# A minibinder against glucose-6-phosphate dehydrogenase

A phenylalanine near the end of a target helix was the landmark of this site, surrounded by side chains from both helices of a 63-residue minibinder. The target was glucose-6-phosphate dehydrogenase from Micrococcaceae, possibly a single domain of it.

Target sequence: MLLDNDVFREFDRMVKQAFNGSPGFDRAHLMPMDAWKDEQGFHAELEIPGIDPDAVELSVERNVLKIRATRPEQATDDQLLVRERAWGAFGRDLILSDHLDVDNIHAHYEDGLLRLDIPITEKSKPKRIAITKGNRSKELTS

Starting binder: SLIDRVIAEHRGILERRRPELKDQVRRRIIGDYSEADVDRIFYRLAEEVLARFRAWLEAKARQ

Backbone model:
């Protein structure tokens, strides 16, 4: 009983959601994302077209940034001929290194894109190694 | 209880899959990390899974 297909399938689903970053969302409810890093920190852009910015929620618990958005079902009636757009709850979870400064996450929504900027903590920033030329030092990179 | 036993069994499953699941964490961590960070994150995620699973089992038992 406790090890039937429903129990196994549900546990396996929860494991996959936690460890591969798709927390209970099928592909249609993921927000496609580009992410990159530079000397300022981590940056991401997520596609969430046609939503109220107030319907976007960001939260951090332990090492996980949870990104959630809701698009209400179109006021549905019997005249809807095609339904290809996903509606309801969208989400992604990001696993964050301890070296990111989660207390200073900046988020901005514009043109259907959610932009996230997460700085590196000061102790995690790359140290610049000065190259000395005689008695004059100068930065060799910008 | 029966639920407690099921949770203990599934914790064991996660421990046996620890090398594989840590590989998944390494591929997904944003930012620099050490192996100690990966291990710590694995256990945090594993405990979250077990907590969600317990809640689900309790709800299923109430049906």
């Amino acid at each position: 009983m406790l090890l039937d297909n429903d129990v196994f399938r549900e546990f396996d689903r929860m494991v996959k959601q936690a460890f591969n970053g798709s927390p209970g969302f099928d592909r249609a409810h993921l927000m496609p994302m580009d992410a990159w890093k530079d000397e300022q920190g981590f940056h991401a852009e997520l596609e969430i077209p046609g939503i109220d910015p107030d319907a976007v929620e960001l939260s951090v618990e332990r090492n996980v940034l949870k990104i959630r958005a809701t698009r209400p079902e179109q006021a549905t009636d019997d005249q809807l001929l095609v339904r290809e757009r996903a509606w309801g709850a969208f989400g992604r979870d990001l696993i964050l290194s301890d070296h990111l400064d989660v207390d200073n996450i900046h988020a901005h929504y514009e043109d259907g894109l959610l932009r996230l900027d997460i700085p590196i903590t000061e102790k995690s920033k790359p140290k610049r190694i000065a190259i000395t030329k005689g008695n004059r030092s100068k930065e060799l990179t910008s | 209880s029966l639920i407690d036993r099921v949770i203990a069994e599934h914790r064991g499953i996660l421990e046996r899959r620890r090398p594989e699941l840590k590989d998944q964490v390494r591929r997904r961590i944003i930012g620099d990390y050490s192996e100690a960070d990966v291990d710590r994150i694995f256990y945090r995620l594993a405990e979250e899974v077990l907590a969600r699973f317990r809640a689900w089992l309790e709800a299923k038992a109430r049906q």

All structures and outcomes here were computed, and none was tested experimentally.

That phenylalanine, target Phe19, extended a hydrophobic helical face formed by Val7, Phe11, Met14 and Val15. The loop joining the binder's helices ran alongside a second part of the target, pairing its backbone with that of target Ile95 and Ser97. Each variant was made from the best binder so far, the working design.

## 1. p.Ile13Phe and p.Leu45Ile

Binder Ile13, in the first helix, grazed target Phe11, while binder Leu45, in the second, rested on target Phe19. Relative to the starting design, the double mutant was predicted to bind about the same. The new ring lay against target Phe11 and the isoleucine met Ala18 and Phe19, but binder Arg28 left target Ile95. Gains and losses may have cancelled, and neither mutation was kept.

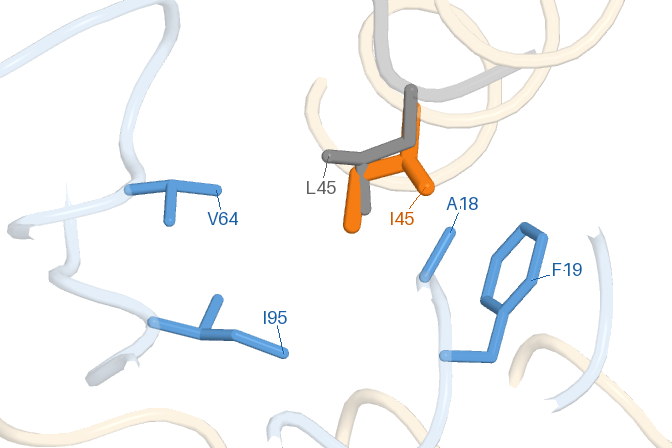
The p.Leu45Ile site, with the old side chain gray, the new one orange, and target Ala18, Phe19, Val64 and Ile95 blue. These views use one predicted model apiece and draw its polar contacts as dashes; the discussion ignores those that don't recur across predictions.

## 2. p.Tyr33Phe and p.Ile41Gln

Tyr33 in the binder's loop brushed target His99, and Ile41 in its second helix lay against target Asn63 and Ile95. Predicted binding strength was higher than for the starting design, so this variant became the working design.

Binder Phe33 made no lasting contact, while Gln41 retained target Ile95. Binder Gln24 and Arg28 gained hydrogen bonds to target Asn20 and the Gly21 backbone, respectively, although binder Arg44 lost one to target Asn63. An amide may suit this partly polar spot, but neither mutation was tested alone.

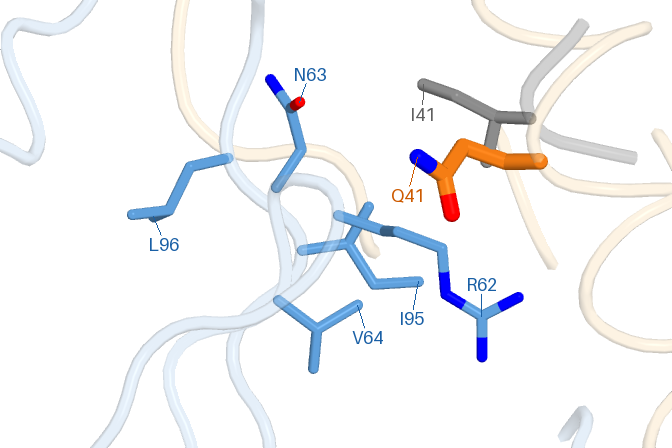
The p.Ile41Gln site with target Arg62, Asn63, Val64 and Ile95.

## 3. p.Phe42Val

Binder Phe42, in the second helix, leaned on target Phe19. When valine was introduced, the modelled complex was about as tight as before, and phenylalanine stayed. Valine scarcely reached target Phe19, but the pose shifted, adding a backbone hydrogen bond between binder Arg28 and target Ile95 while losing those to target Asn20 and Gly21. The rearrangement may have compensated for the missing ring.

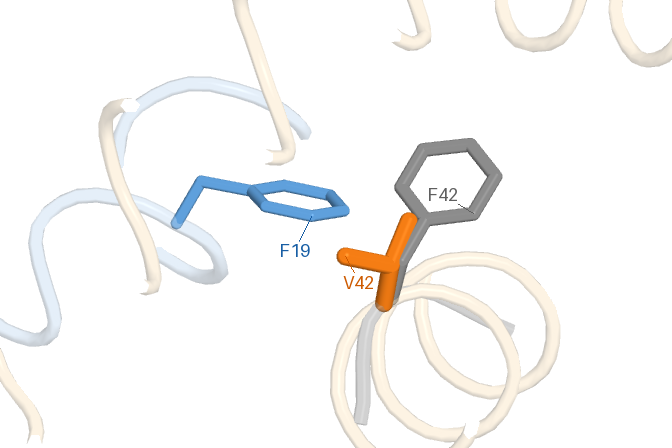
The p.Phe42Val site beside target Phe19, with the old binder superposed on the new pose.

## 4. p.Asp32Pro

Asp32 in the binder's loop touched target His99 and hydrogen-bonded through its backbone to target Ser97. The prediction, in short, was better binding, and the mutation was carried forward. Proline kept both contacts and added a backbone hydrogen bond to target His99, though that bond did not persist in later models of the working design. A stiffer loop or the removal of a negative charge could have contributed.

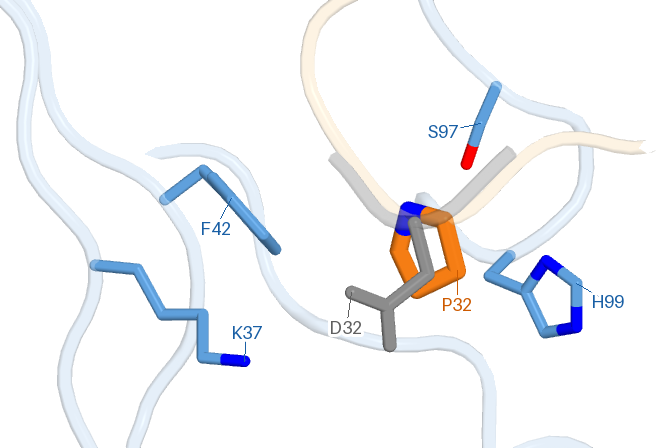
The p.Asp32Pro site with target Lys37, Phe42, Ser97 and His99.

## 5. p.Ala46Val

Binder Ala46, in the second helix, made only glancing contact with target Phe19. With valine there, the complex was expected to form more readily, and the mutation joined the working design. Valine also only grazed that ring, and contacts elsewhere were both gained and lost, so they offered no clear explanation.

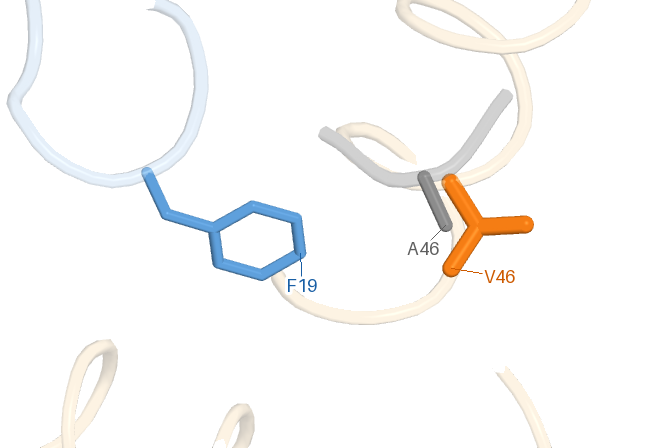
The p.Ala46Val site beside target Phe19.

## 6. p.Leu21Phe and p.Phe42Trp

Binder Leu21 and Phe42, one from each helix, both contacted target Phe19. Relative to the working design, this pair was predicted to bind worse and was dropped. Both new rings met target Phe19, and binder Phe21 also reached target Val15. Two enlarged side chains may have crowded the same space, though the contacts themselves did not account for the decline.

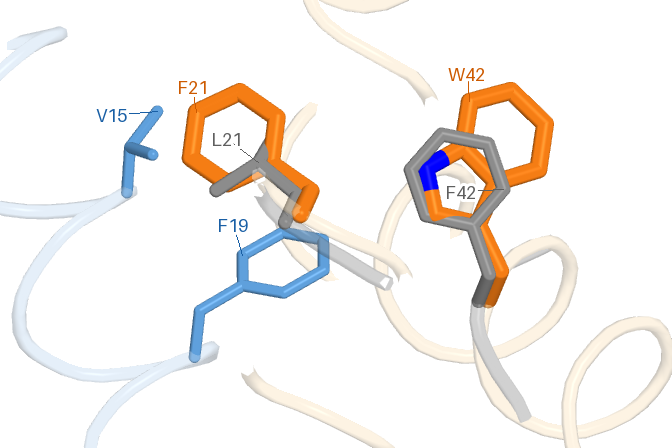
The p.Leu21Phe and p.Phe42Trp sites with target Val15 and Phe19.

## 7. p.Ile29Thr

Ile29 in the binder's loop lay across target Ile95 and Ser97. Computed binding strength for the threonine variant was far lower than for the working design, which kept isoleucine. Threonine touched target Ile95 but lost Ser97, and a salt bridge from binder Arg40 to target Asp98 did not rescue it. The smaller, more polar side chain probably covered the paired backbones less well.

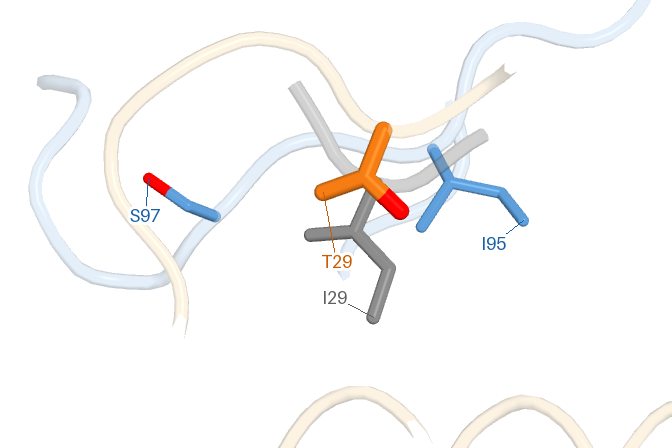
The p.Ile29Thr site with target Ile95 and Ser97.

## 8. p.Pro32Lys

Binder Pro32 sat against target His99, its backbone bonded to target Ser97. When lysine was introduced, the predicted complex was essentially no different in strength, and proline stayed. Lysine preserved both contacts and added a backbone hydrogen bond to target His99. Since a flexible residue served equally well, the earlier gain probably owed more to removing aspartate, perhaps unwelcome near target Asp98, than to stiffening the loop.

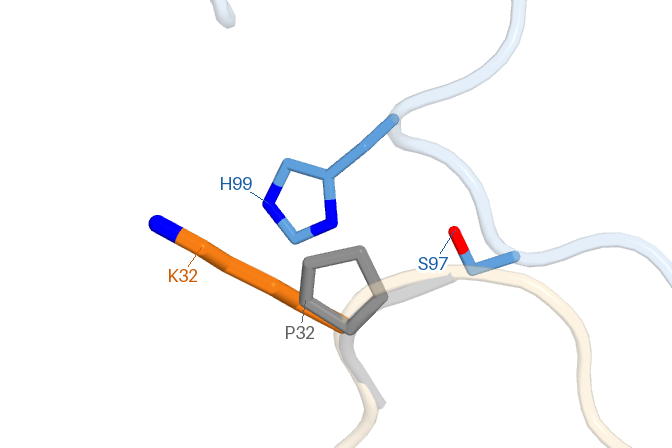
The p.Pro32Lys site with target Ser97 and His99.

## 9. p.Leu14Ala and p.Arg52Glu

Binder Leu14, in the first helix, covered target Phe11 and Val15. Binder Arg52, in the second, touched target Met14, hydrogen-bonded to Gln17 and lay near the similarly charged Arg13. The computed verdict was weaker binding, and neither mutation was kept.

Alanine hardly reached target Phe11, and glutamate retained only Met14. Lost hydrophobic cover, the lost hydrogen bond or both could have been responsible.

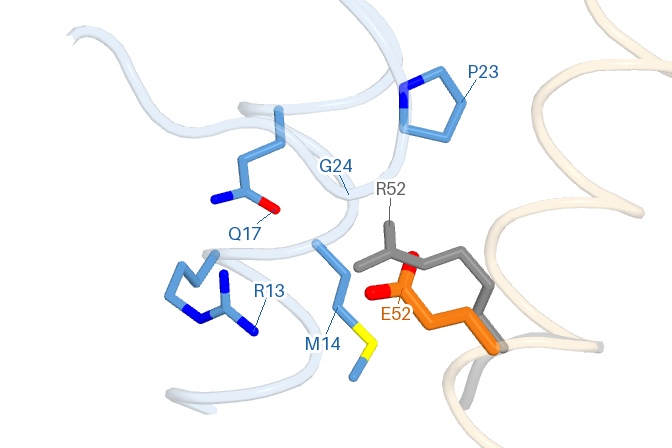
The p.Arg52Glu site with target Arg13, Met14 and Gln17.

## 10. p.Gln41Gly

By this stage, binder Gln41 both rested on target Ile95 and hydrogen-bonded to the backbone of target Arg62. With glycine in its place, the complex was expected to form much less readily, so glutamine stayed. The hydrogen bond vanished and little contact with target Ile95 remained. Those losses probably mattered, and glycine may also have loosened the binder's second helix.

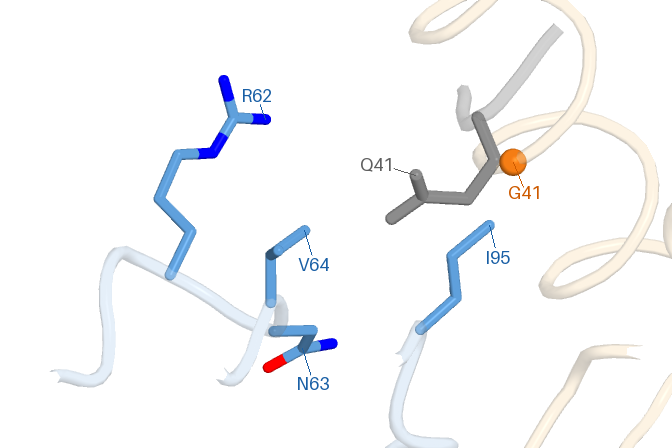
The p.Gln41Gly site with target Arg62, Asn63, Val64 and Ile95.

## 11. p.Glu48Asn and p.Arg52Glu

Binder Glu48, in the second helix, touched target Pro23 and lay near the acidic Asp93. Binder Arg52 contacted target Met14 and Gln17, close to the basic Arg13. Relative to the working design, the double mutant was predicted to bind far worse and was discarded.

Asparagine hydrogen-bonded to target Arg62, glutamate formed a salt bridge with target Arg13, and further salt bridges appeared elsewhere. However, the bond to target Gln17 went, as did packing against Pro23, Val64 and Ala18. Charge pairs, which compete with water, may have been poor compensation.

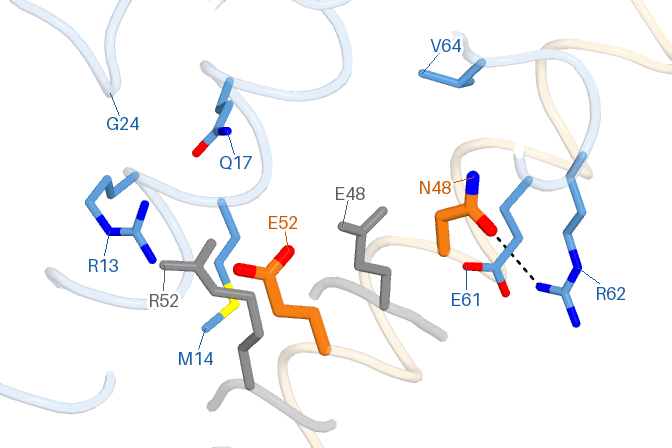
The p.Glu48Asn and p.Arg52Glu sites with target Arg13, Met14, Gln17 and Arg62.

## 12. p.Gln41Glu and p.Arg52Glu

Binder Gln41 and Arg52 hydrogen-bonded to the target's Arg62 backbone and Gln17, respectively. Predicted binding strength with both glutamates was far below that of the working design, and neither was adopted. Packing against target Ile95 and Met14 survived, and binder Glu41 bonded to target Asn63, but both original hydrogen bonds disappeared. A carboxylate cannot donate hydrogen bonds, which may explain the cost, although each mutation's share was unresolved.

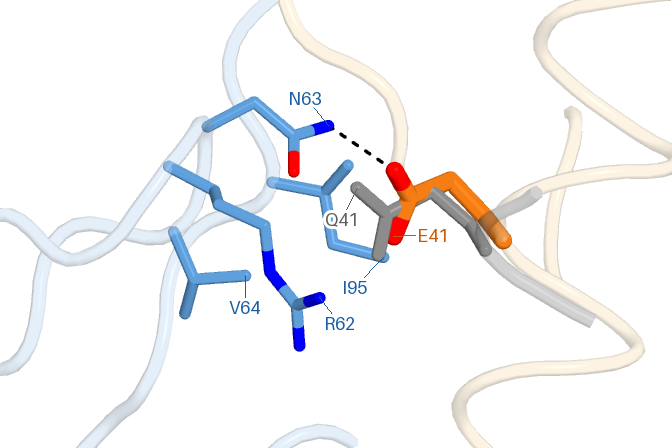
The p.Gln41Glu site with target Arg62, Asn63, Val64 and Ile95.

## 13. p.Ile30Asn and p.Arg52Ile

Ile30 in the binder's loop nestled among target Phe42, Leu94, Leu96 and Leu100, while binder Arg52 engaged target Met14 and Gln17. The prediction, briefly, was worse binding, and the pair was set aside.

Asparagine preserved the backbone pairing and the contact with target Phe42 but lost the leucines. Binder Ile52 touched target Met14 and Pro23 without bonding to Gln17. An amide in a hydrophobic pocket was a plausible cause, though the second mutation could have contributed.

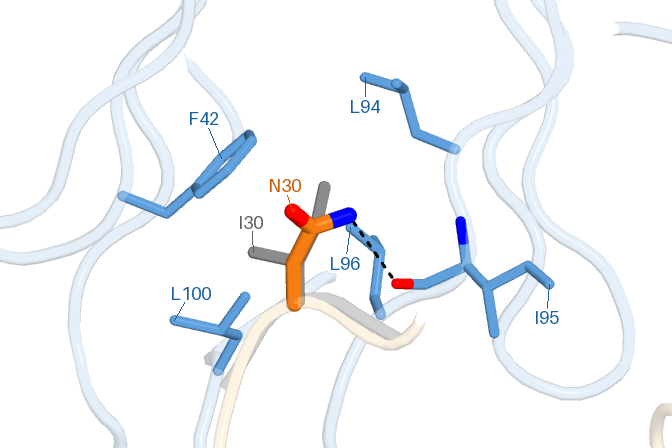
The p.Ile30Asn site with target Phe42, Leu94, Ile95, Leu96 and Leu100.

## 14. p.Ile29Leu

Binder Ile29 spanned target Ile95 and Ser97. With its isomer leucine substituted, the complex was expected to form far less readily, and isoleucine was retained. Like threonine, leucine kept target Ile95 and lost Ser97; binder Gln41 also lost its bond to target Arg62. Hydrophobicity alone therefore seemed insufficient. The position probably needed both isoleucine's bulk and its beta branch, which favors an extended backbone.

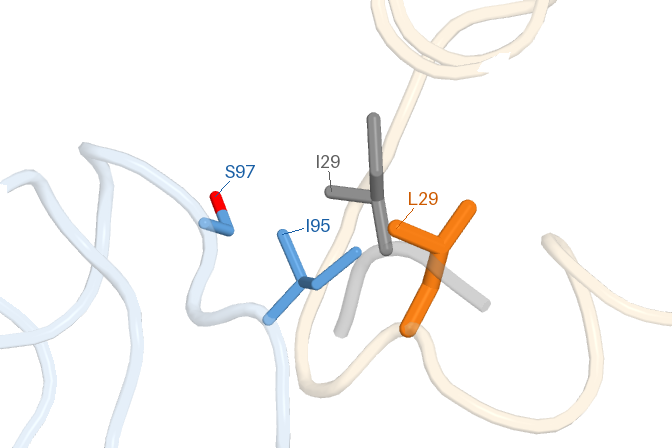
The p.Ile29Leu site with target Ile95 and Ser97.

## 15. p.Leu14Glu

Binder Leu14 lay against target Phe11 and Val15. When glutamate was introduced, the modelled complex was weaker, so leucine stayed. Glutamate found no stable partner, and a salt bridge between binder Arg17 and target Asp12, also seen in the alanine variant, did not make up the difference. This single mutation suggested that the patch needed nonpolar cover.

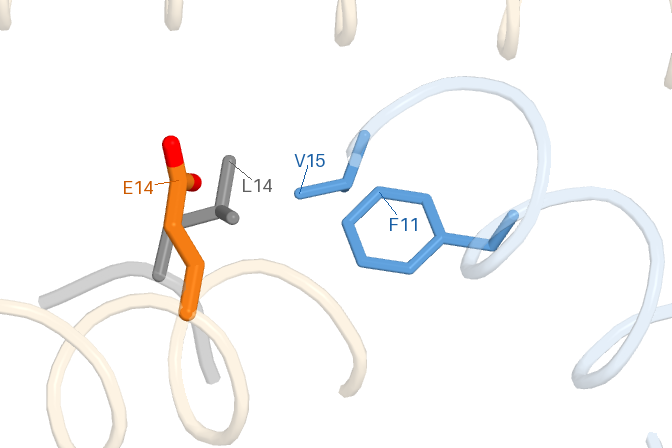
The p.Leu14Glu site with target Phe11 and Val15.

## 16. p.Leu21Met and p.Leu50Tyr

Binder Leu21 contacted target Phe19, while binder Leu50, in the second helix, skimmed target Phe11. Relative to the working design, the variant was predicted to bind about the same and was not adopted. Methionine held the contact with target Phe19 and tyrosine settled against Phe11, but binder Ile30 lost target Leu94. As in the first variant, an extra ring on target Phe11 brought no evident net gain.

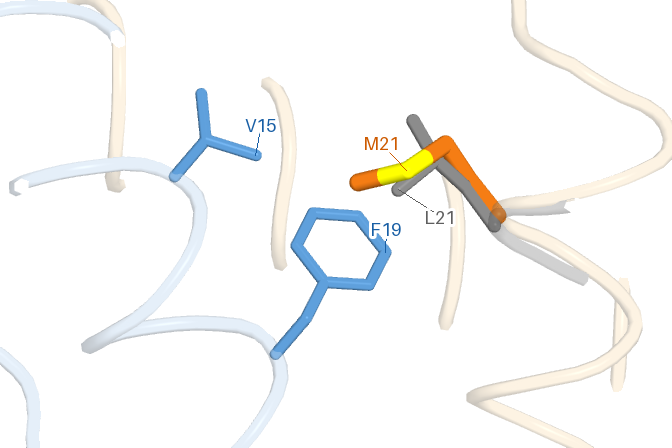
The p.Leu21Met site with target Val15 and Phe19.

## The resulting design and what the target favored

The best design was variant 5, carrying p.Asp32Pro, p.Tyr33Phe, p.Ile41Gln and p.Ala46Val. It was predicted to bind far better than the starting binder, with a confidently modelled interface.

Final binder: SLIDRVIAEHRGILERRRPELKDQVRRRIIGPFSEADVDRQFYRLVEEVLARFRAWLEAKARQ

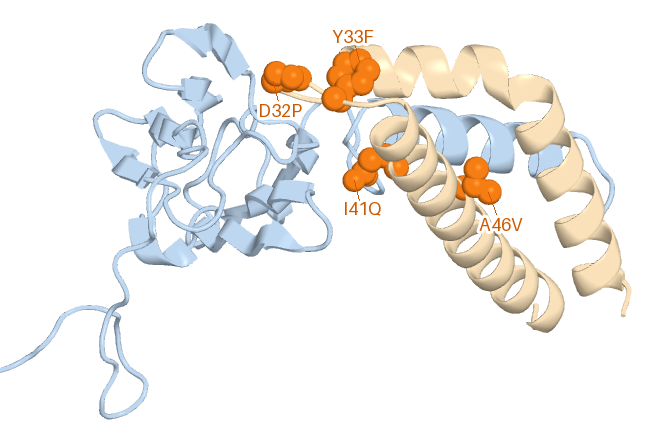
The final complex, with the target pale blue, the binder pale orange and the mutated side chains as orange spheres.

Along target Ile95 to Ser97, the predictions favored a binder loop that paired backbone to backbone, with isoleucine specifically at position 29. They also appeared to favor a hydrophobic residue at binder position 30, among target Phe42 and the leucines, and proline or lysine over aspartate at 32. At binder position 41 they favored glutamine, able to touch target Ile95 while bonding to the Arg62 backbone.

Against the target helix, the favored design placed Leu14 over target Phe11 and Val15, and surrounded target Phe19 with binder Leu21, Val25, Arg28, Phe42 and Leu45. Valine was preferred to alanine at binder position 46 and tolerated at 42. Binder Val49, Phe53 and Trp56 covered more of that face but were never varied. Binder Arg52 seemed worth keeping, although it was only replaced alongside other mutations.

The predictions disfavored threonine or leucine at binder position 29, glycine at 41, glutamate at 14, and larger rings at 21 and 42 together. Overall, they favored preserving well-fitted packing and existing hydrogen bonds over trading them for new salt bridges.